The site on the cyanobacterial UPF0102 protein AsFPU1_2836 posed a problem of mixed chemistry. A binder had to cover a helix on which alanine, glycine and leucine lay among charged and polar side chains, with a strand and loops alongside.

Target sequence: MTSIGQVGEQFVAQWLLSGGWQILQQRWRSPWGEIDLIAQHYNASMVAFVEVKTRKTCNWDGGGVLAITGQKKAKIRQTAAYFLGKYTQFAELPCRFDVALVHYKPCQNNELELDTLTIKIGKSIQWQGYQLTLLDYIEAAF

Starting design, a helical minibinder of 64 residues: SAEELLDRFIEKVEKIAKENGKVTPEQIFELLKRLIRVFKKNGYSEEEYLKALEVLIKEYKKLQ

The predicted pose of the binder on its target:
Amino acid sequence: MTSIGQVGEQFVAQWLLSGGWQILQQRWRSPWGEIDLIAQHYNASMVAFVEVKTRKTCNWDGGGVLAITGQKKAKIRQTAAYFLGKYTQFAELPCRFDVALVHYKPCQNNELELDTLTIKIGKSIQWQGYQLTLLDYIEAAF
Amino acid sequence: SAEELLDRFIEKVEKIAKENGKVTPEQIFELLKRLIRVFKKNGYSEEEYLKALEVLIKEYKKLQ
Repeated sequence: MTSIGQVGEQFVAQWLLSGGWQILQQRWRSPWGEIDLIAQHYNASMVAFVEVKTRKTCNWDGGGVLAITGQKKAKIRQTAAYFLGKYTQFAELPCRFDVALVHYKPCQNNELELDTLTIKIGKSIQWQGYQLTLLDYIEAAF
Repeated sequence: SAEELLDRFIEKVEKIAKENGKVTPEQIFELLKRLIRVFKKNGYSEEEYLKALEVLIKEYKKLQ
């Protein structure tokens, strides 16, 4: 069983796949930090570096995009540059820094798995032992 | 040389910091991408330009 953070990241990865993205890396590390997901858009038109925020509550005023500190943003950008240095075939593509907001609840004892469903923003599904909702996906969040 | 190229990027970071008081994360990111492009075009190895990235980031952090 994976951690709730990993479940949230995999949930967003699945949503990106269904939206025409290819997942290049998950939990990719540099000397300065880690990026949750790295994805390339269908037709190789851009690369997205995605921060996934997975929370039990729906209150995002203090926990959403605004909660990402300047230091965290800098570490993500430094890690993204390191990725582009290791995989230079992507270095000339437009880059974007996105934030995915995931709400979760633990599943009840009578959980049902619906792992073939299309993930839609705002729709709750049961997946990997949790009830998950992609609340928002913020393109070019920073 | 690789040192000369890296020094140009270090000087650019220092100039931005002097003029603005700091270098934004977006500014350093764009310089790091340019560094990769320039080093690759000049035929430097992956090890060489990843090392140059590390040096430029260290210089950036000193100025913050």

All structures and effects on binding were computed rather than measured, with each interface scored by a model. Every mutant was made from the running best, initially the starting design, and compared with it.

The first mutation, Tyr60→Leu, replaced a ring on binder helix 3 that only grazed target Ala74 and Gln78. The mutant underperformed in silico. Leu60 found no steady partner, and binder Glu26 lost contact with target Arg77. Such light contacts did not readily explain the loss.

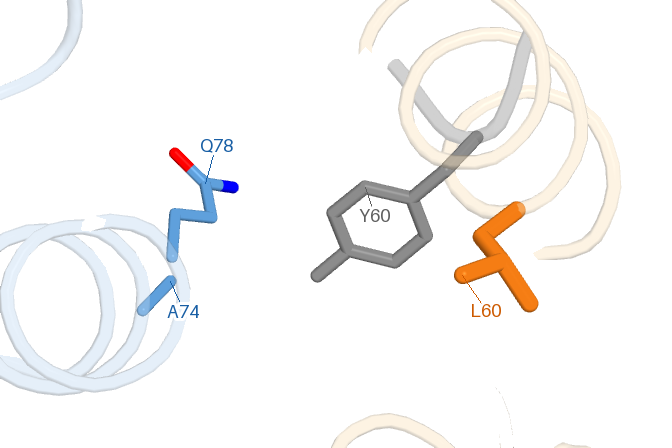
Tyr60→Leu near target Ala74 and Gln78, with the old side chain in gray, the new one in orange and target residues in blue. Only one of the repeated predictions is pictured each time, with dashes for its possible hydrogen bonds; a bond that most other predictions lack is treated as absent in the text.

Lys61→Arg altered the next binder residue, which brushed target Trp32 and Gln78. The score was essentially unchanged, and lysine stayed. Arg61 lay against Trp32 and hydrogen-bonded to Gln78, but binder Arg37 lost contact with target Glu92, possibly offsetting any benefit.

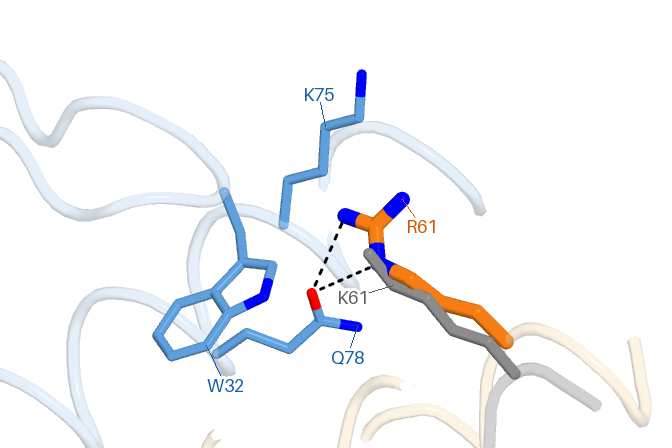
Lys61→Arg with target Trp32, Lys75 and Gln78.

Phe29→Tyr added a hydroxyl to a helix 2 ring nestled among target Arg77, Ala80, Ala81, Leu84, Cys95 and Phe97. The result was a predicted loss. Tyr29 retained only Arg77, Ala81 and Phe97, suggesting that this largely nonpolar pocket accommodated a polar tip poorly.

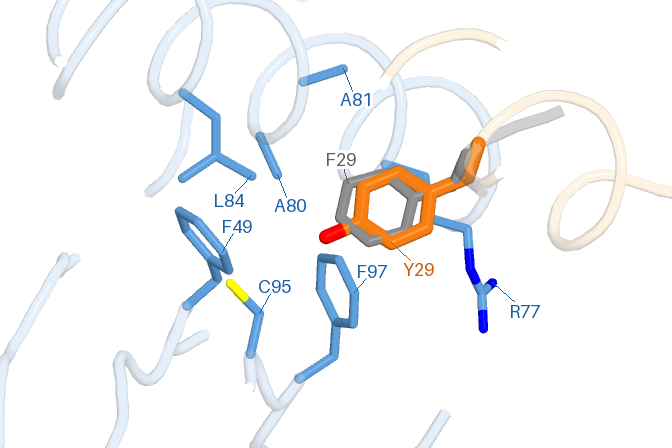
Phe29→Tyr among target Arg77, Ala80, Ala81, Leu84, Cys95 and Phe97.

Arg37→Asn shortened a helix 2 side chain that rested on target loop residue Glu92. The mutant scored about level and was not kept. Asn37 touched target Ala91 and Glu92, binder Lys33 hydrogen-bonded to the backbone of target Leu93, and binder Glu46 formed a salt bridge with target Lys86. Such polar pairings may barely repay the cost of shedding water.

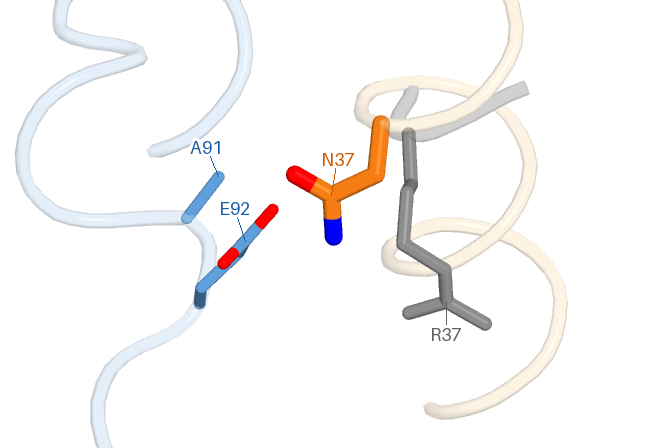
Arg37→Asn beside target Ala91 and Glu92.

On helix 3, Glu54→Trp placed an indole where glutamate had leaned on target Trp32. This mutant was inferior by the score. Trp54 contacted target Pro31 and Trp32, binder Arg37 bonded to the backbone of target Ala91, and the Glu46 salt bridge appeared. These added contacts left the loss unexplained.

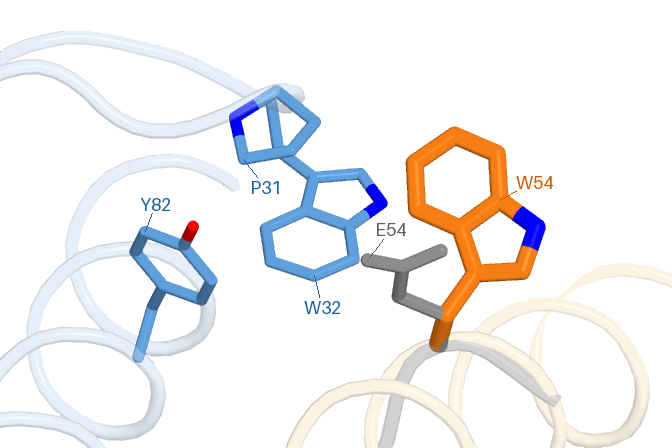
Glu54→Trp with target Pro31, Trp32 and Tyr82.

Leu50→Tyr changed a helix 3 residue lying across target Tyr82, Gly85 and Lys86. It underperformed in silico. The complex could not be modelled with confidence, so a penalty for burying the hydroxyl against the target helix remained conjecture.

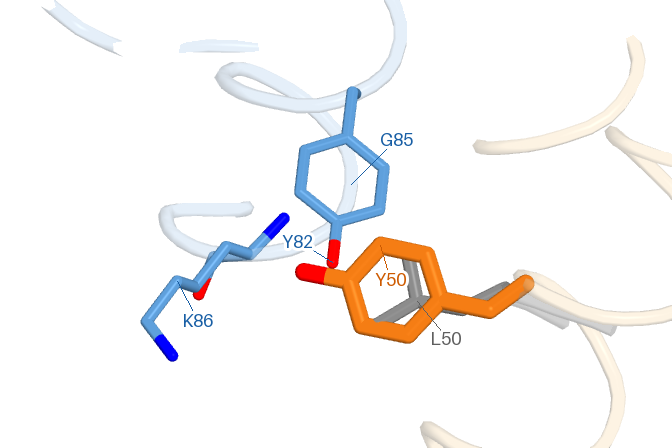
Leu50→Tyr near target Tyr82, Gly85 and Lys86.

Leu32→Lys introduced a charge on helix 2 where leucine had met target Ala81. A large predicted loss followed, and no reliable binding arrangement emerged. Alanine offers nothing to balance a charge, so the position probably needed a nonpolar side chain.

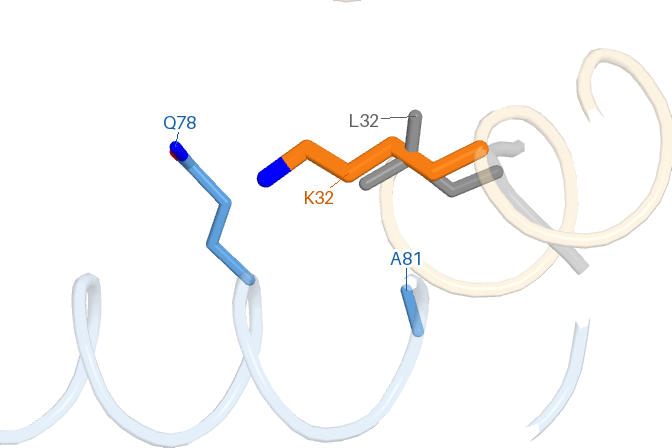
Leu32→Lys near target Gln78 and Ala81.

Phe29→Ile substituted a branched aliphatic side chain for the ring that reached past the target helix to Cys95 and Phe97. The mutant was far inferior by the score. Its placement on the target was uncertain, but isoleucine plausibly lacked the length and flat shape to fill the pocket.

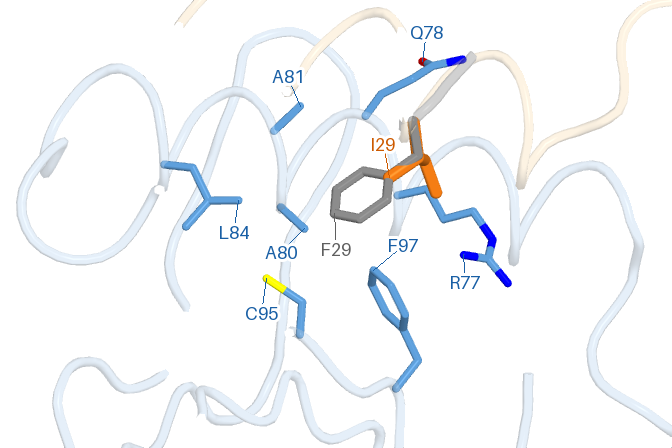
Phe29→Ile, laid onto the earlier design's pose, with target residues including Ala80, Leu84, Cys95 and Phe97.

Lys40→Tyr replaced a helix 2 lysine that both touched and hydrogen-bonded to target Thr88. The outcome was a predicted loss. Tyr40 kept the contact without the bond, and binder Phe29 parted from target Leu84, hinting that the ring also disturbed the seating of the helix.

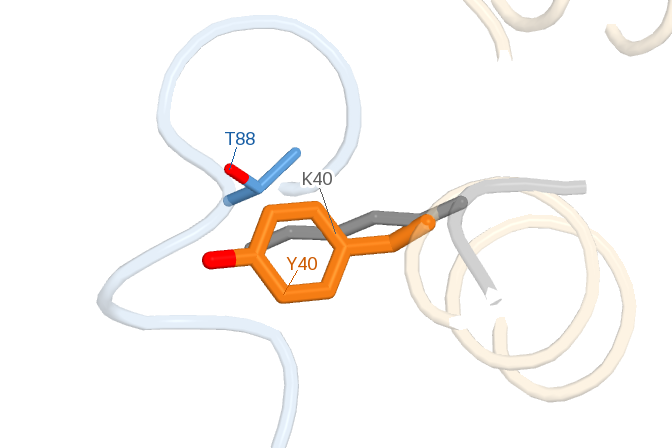
Lys40→Tyr beside target Thr88.

Pro25→Ser altered a residue early in helix 2 that sat against target Ala74. It produced a large predicted gain, and the mutant became the running best. Ser25 preserved that contact and added a hydrogen bond to target Arg77. A small polar residue apparently suited this spot, although release from proline's backbone constraint may also have contributed.

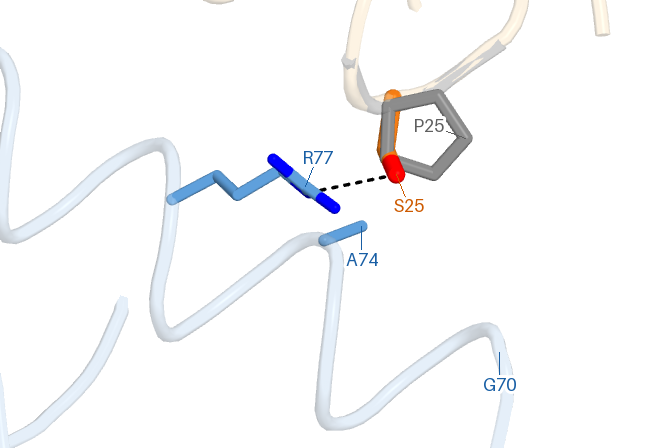
Pro25→Ser with target Gly70, Ala74 and Arg77.

With Ser25 now in place, Lys33→Arg modified a helix 2 side chain lying along target Leu84. The score hardly moved, and lysine was retained. Arg33 kept that contact and hydrogen-bonded to the backbone of target Ala91 and Leu93, perhaps merely replacing bonds to water.

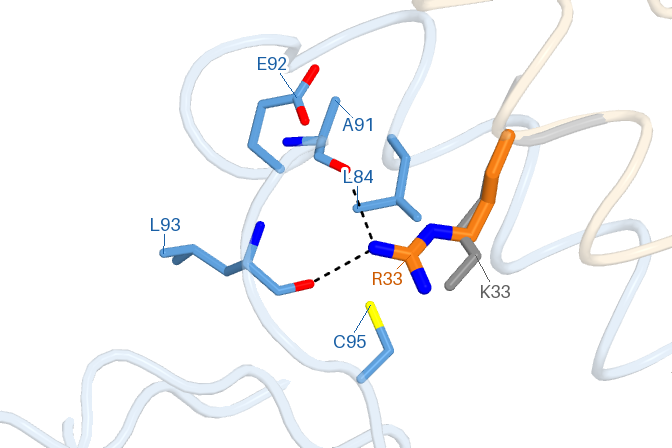
Lys33→Arg with target Leu84, Ala91, Glu92, Leu93 and Cys95.

Leu50→Glu put an acid where leucine had covered target Tyr82, Gly85 and Lys86. It underperformed by a wide margin in silico. Binder Glu50 and Glu46 both formed salt bridges with Lys86, and Glu50 still touched Tyr82, but no longer Gly85. Charge pairing seemingly could not replace nonpolar cover over the glycine.

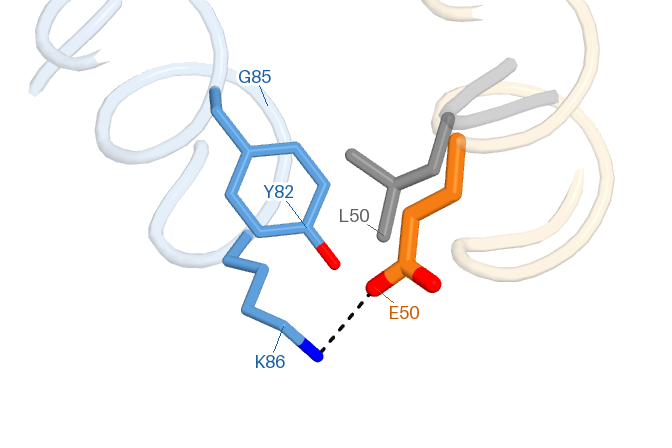
Leu50→Glu beside target Tyr82, Gly85 and Lys86.

Leu50→Phe presented an aromatic ring to the same patch. The mutation was neutral by the score and was not carried forward. Phe50 kept all of leucine's partners, while binder Lys33, Arg37 and Glu46 gained contacts. Set beside tyrosine and glutamate, this suggested that nonpolar character mattered more than size, though tyrosine had been tested before Ser25 was introduced.

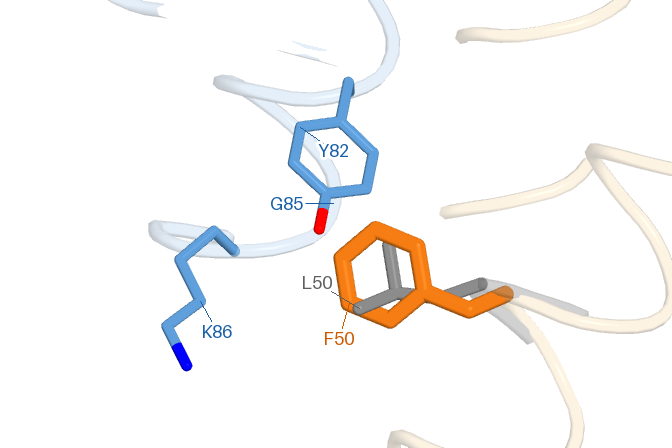
Leu50→Phe with target Tyr82, Gly85 and Lys86.

Leu32→Phe enlarged the binder side chain facing target Ala81. The mutant was inferior by the score. Phe32 also reached target Gln78 and the Glu46 salt bridge formed, but binder Glu26 left target Arg77. The ring may have been too bulky for the helices to sit closely.

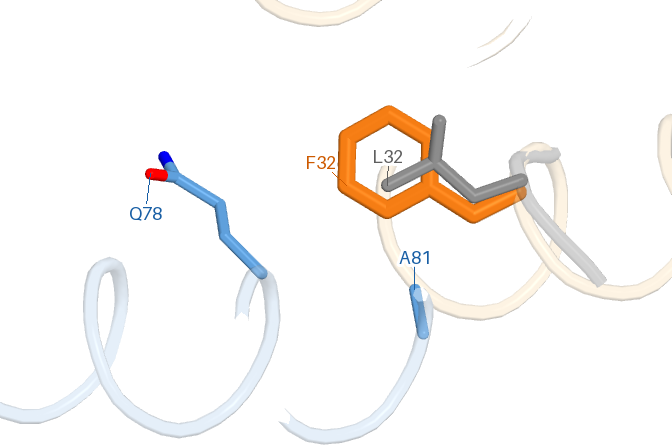
Leu32→Phe beside target Gln78 and Ala81.

Ile57→Tyr exchanged a helix 3 residue that bore on target Trp32 and Gln78. The predicted loss was large. Tyr57 touched target Ala74 and Gln78 but not Trp32, and binder Glu26 lost target Arg77, although the Glu46 bridge appeared. The compact isoleucine probably fitted against the tryptophan in a way the longer phenol could not.

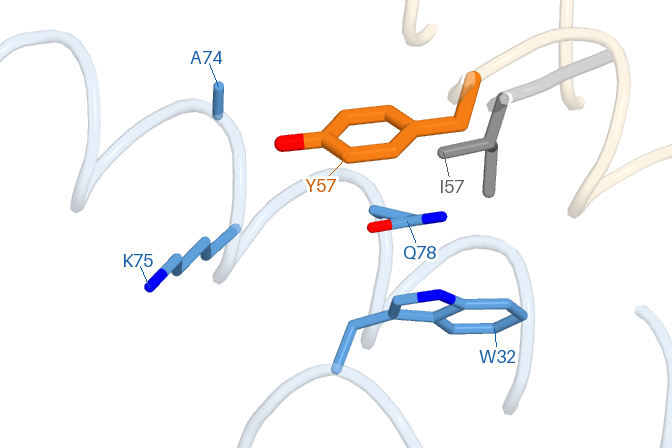
Ile57→Tyr with target Trp32, Ala74, Lys75 and Gln78.

Ser25→Trp replaced the serine that touched target Ala74 and bonded to target Arg77. The mutant underperformed heavily in silico. Trp25 rested on Arg77 alone, without the bond; binder Glu26 and Phe29 both lost Arg77, and binder Leu32 lost target Ala81. The indole probably pried this end of helix 2 away.

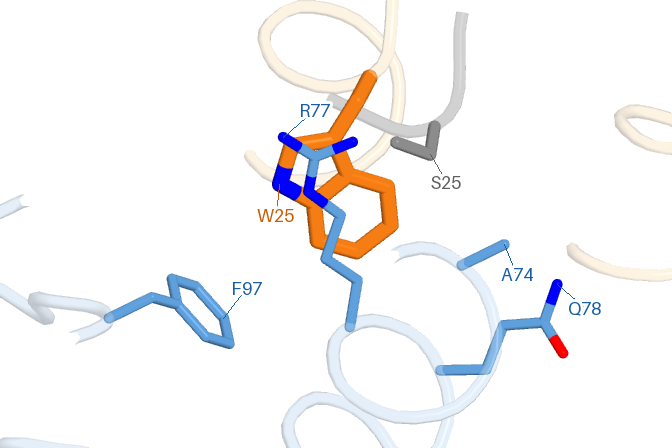
Ser25→Trp with target Ala74, Arg77, Gln78 and Phe97.

Ser25→Val put a small nonpolar side chain in place of the same serine. It was far inferior by the score. Val25 touched target Ala74 and Arg77 but made no hydrogen bond, and binder Glu26 again lost Arg77. Serine's advantage therefore seemed to lie in its hydroxyl or minimal bulk, beyond the mere removal of proline.

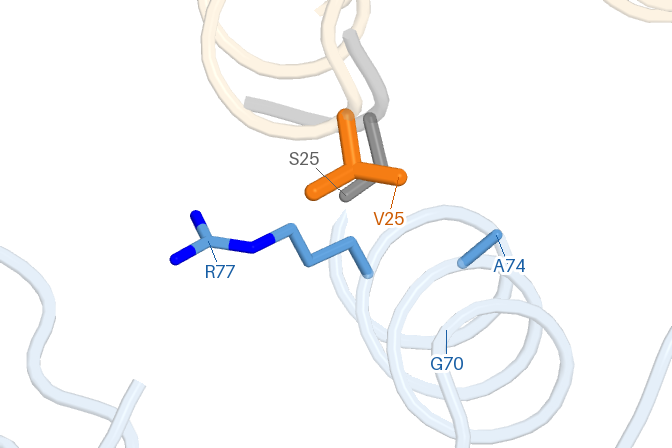
Ser25→Val near target Gly70, Ala74 and Arg77.

Arg37→Ile removed an arginine that, in the running best, touched target Glu92 and hydrogen-bonded to the backbone of target Ala91. The mutant outperformed the running best in silico and replaced it. Ile37 lay against both loop residues, binder Lys33 bonded to the backbone of target Leu93, and binder Glu46 paired with target Lys86. Asparagine had produced the same contacts in the starting design without benefit, so isoleucine's nonpolar surface may have made the difference.

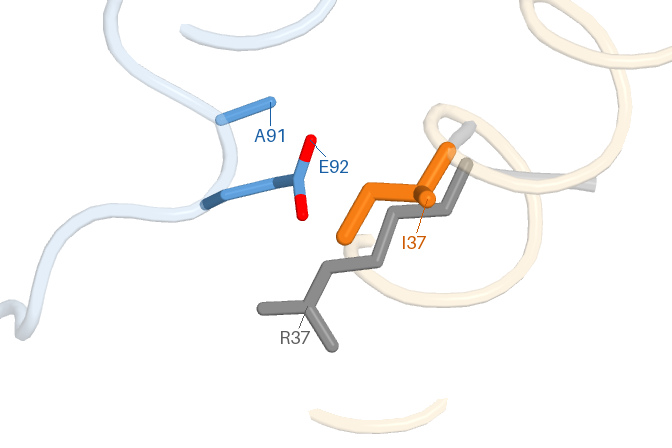
Arg37→Ile beside target Ala91 and Glu92.

The best design overall combined Pro25→Ser and Arg37→Ile. It was far superior to the start by the score, and its interface was predicted with confidence.

Final sequence: SAEELLDRFIEKVEKIAKENGKVTSEQIFELLKRLIIVFKKNGYSEEEYLKALEVLIKEYKKLQ

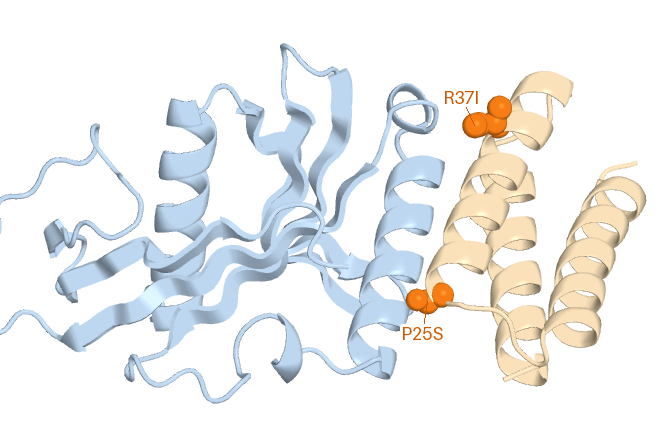
The final complex, with the target in pale blue, the binder in pale orange and the side chains from Pro25→Ser and Arg37→Ile as orange spheres.

Taken together, the predictions favored a closely fitted nonpolar core with selected polar contacts around it. On binder helix 2, they favored phenylalanine at 29 in the pocket by target Cys95 and Phe97, leucine at 32 against target Ala81, and isoleucine at 37 on the target loop. Serine at 25 and lysine at 40 flanked these, hydrogen-bonding to target Arg77 and Thr88, respectively. On helix 3, the preference was for leucine or phenylalanine at 50 over target Gly85, isoleucine at 57 against target Trp32, and the original Glu54 and Tyr60. The predictions disfavored polar or charged groups at 29, 32 and 50, loss of the ring at 29, and added bulk at 25, 32, 40 and 57. Extra hydrogen bonds or salt bridges alone were no reliable route to stronger predicted binding.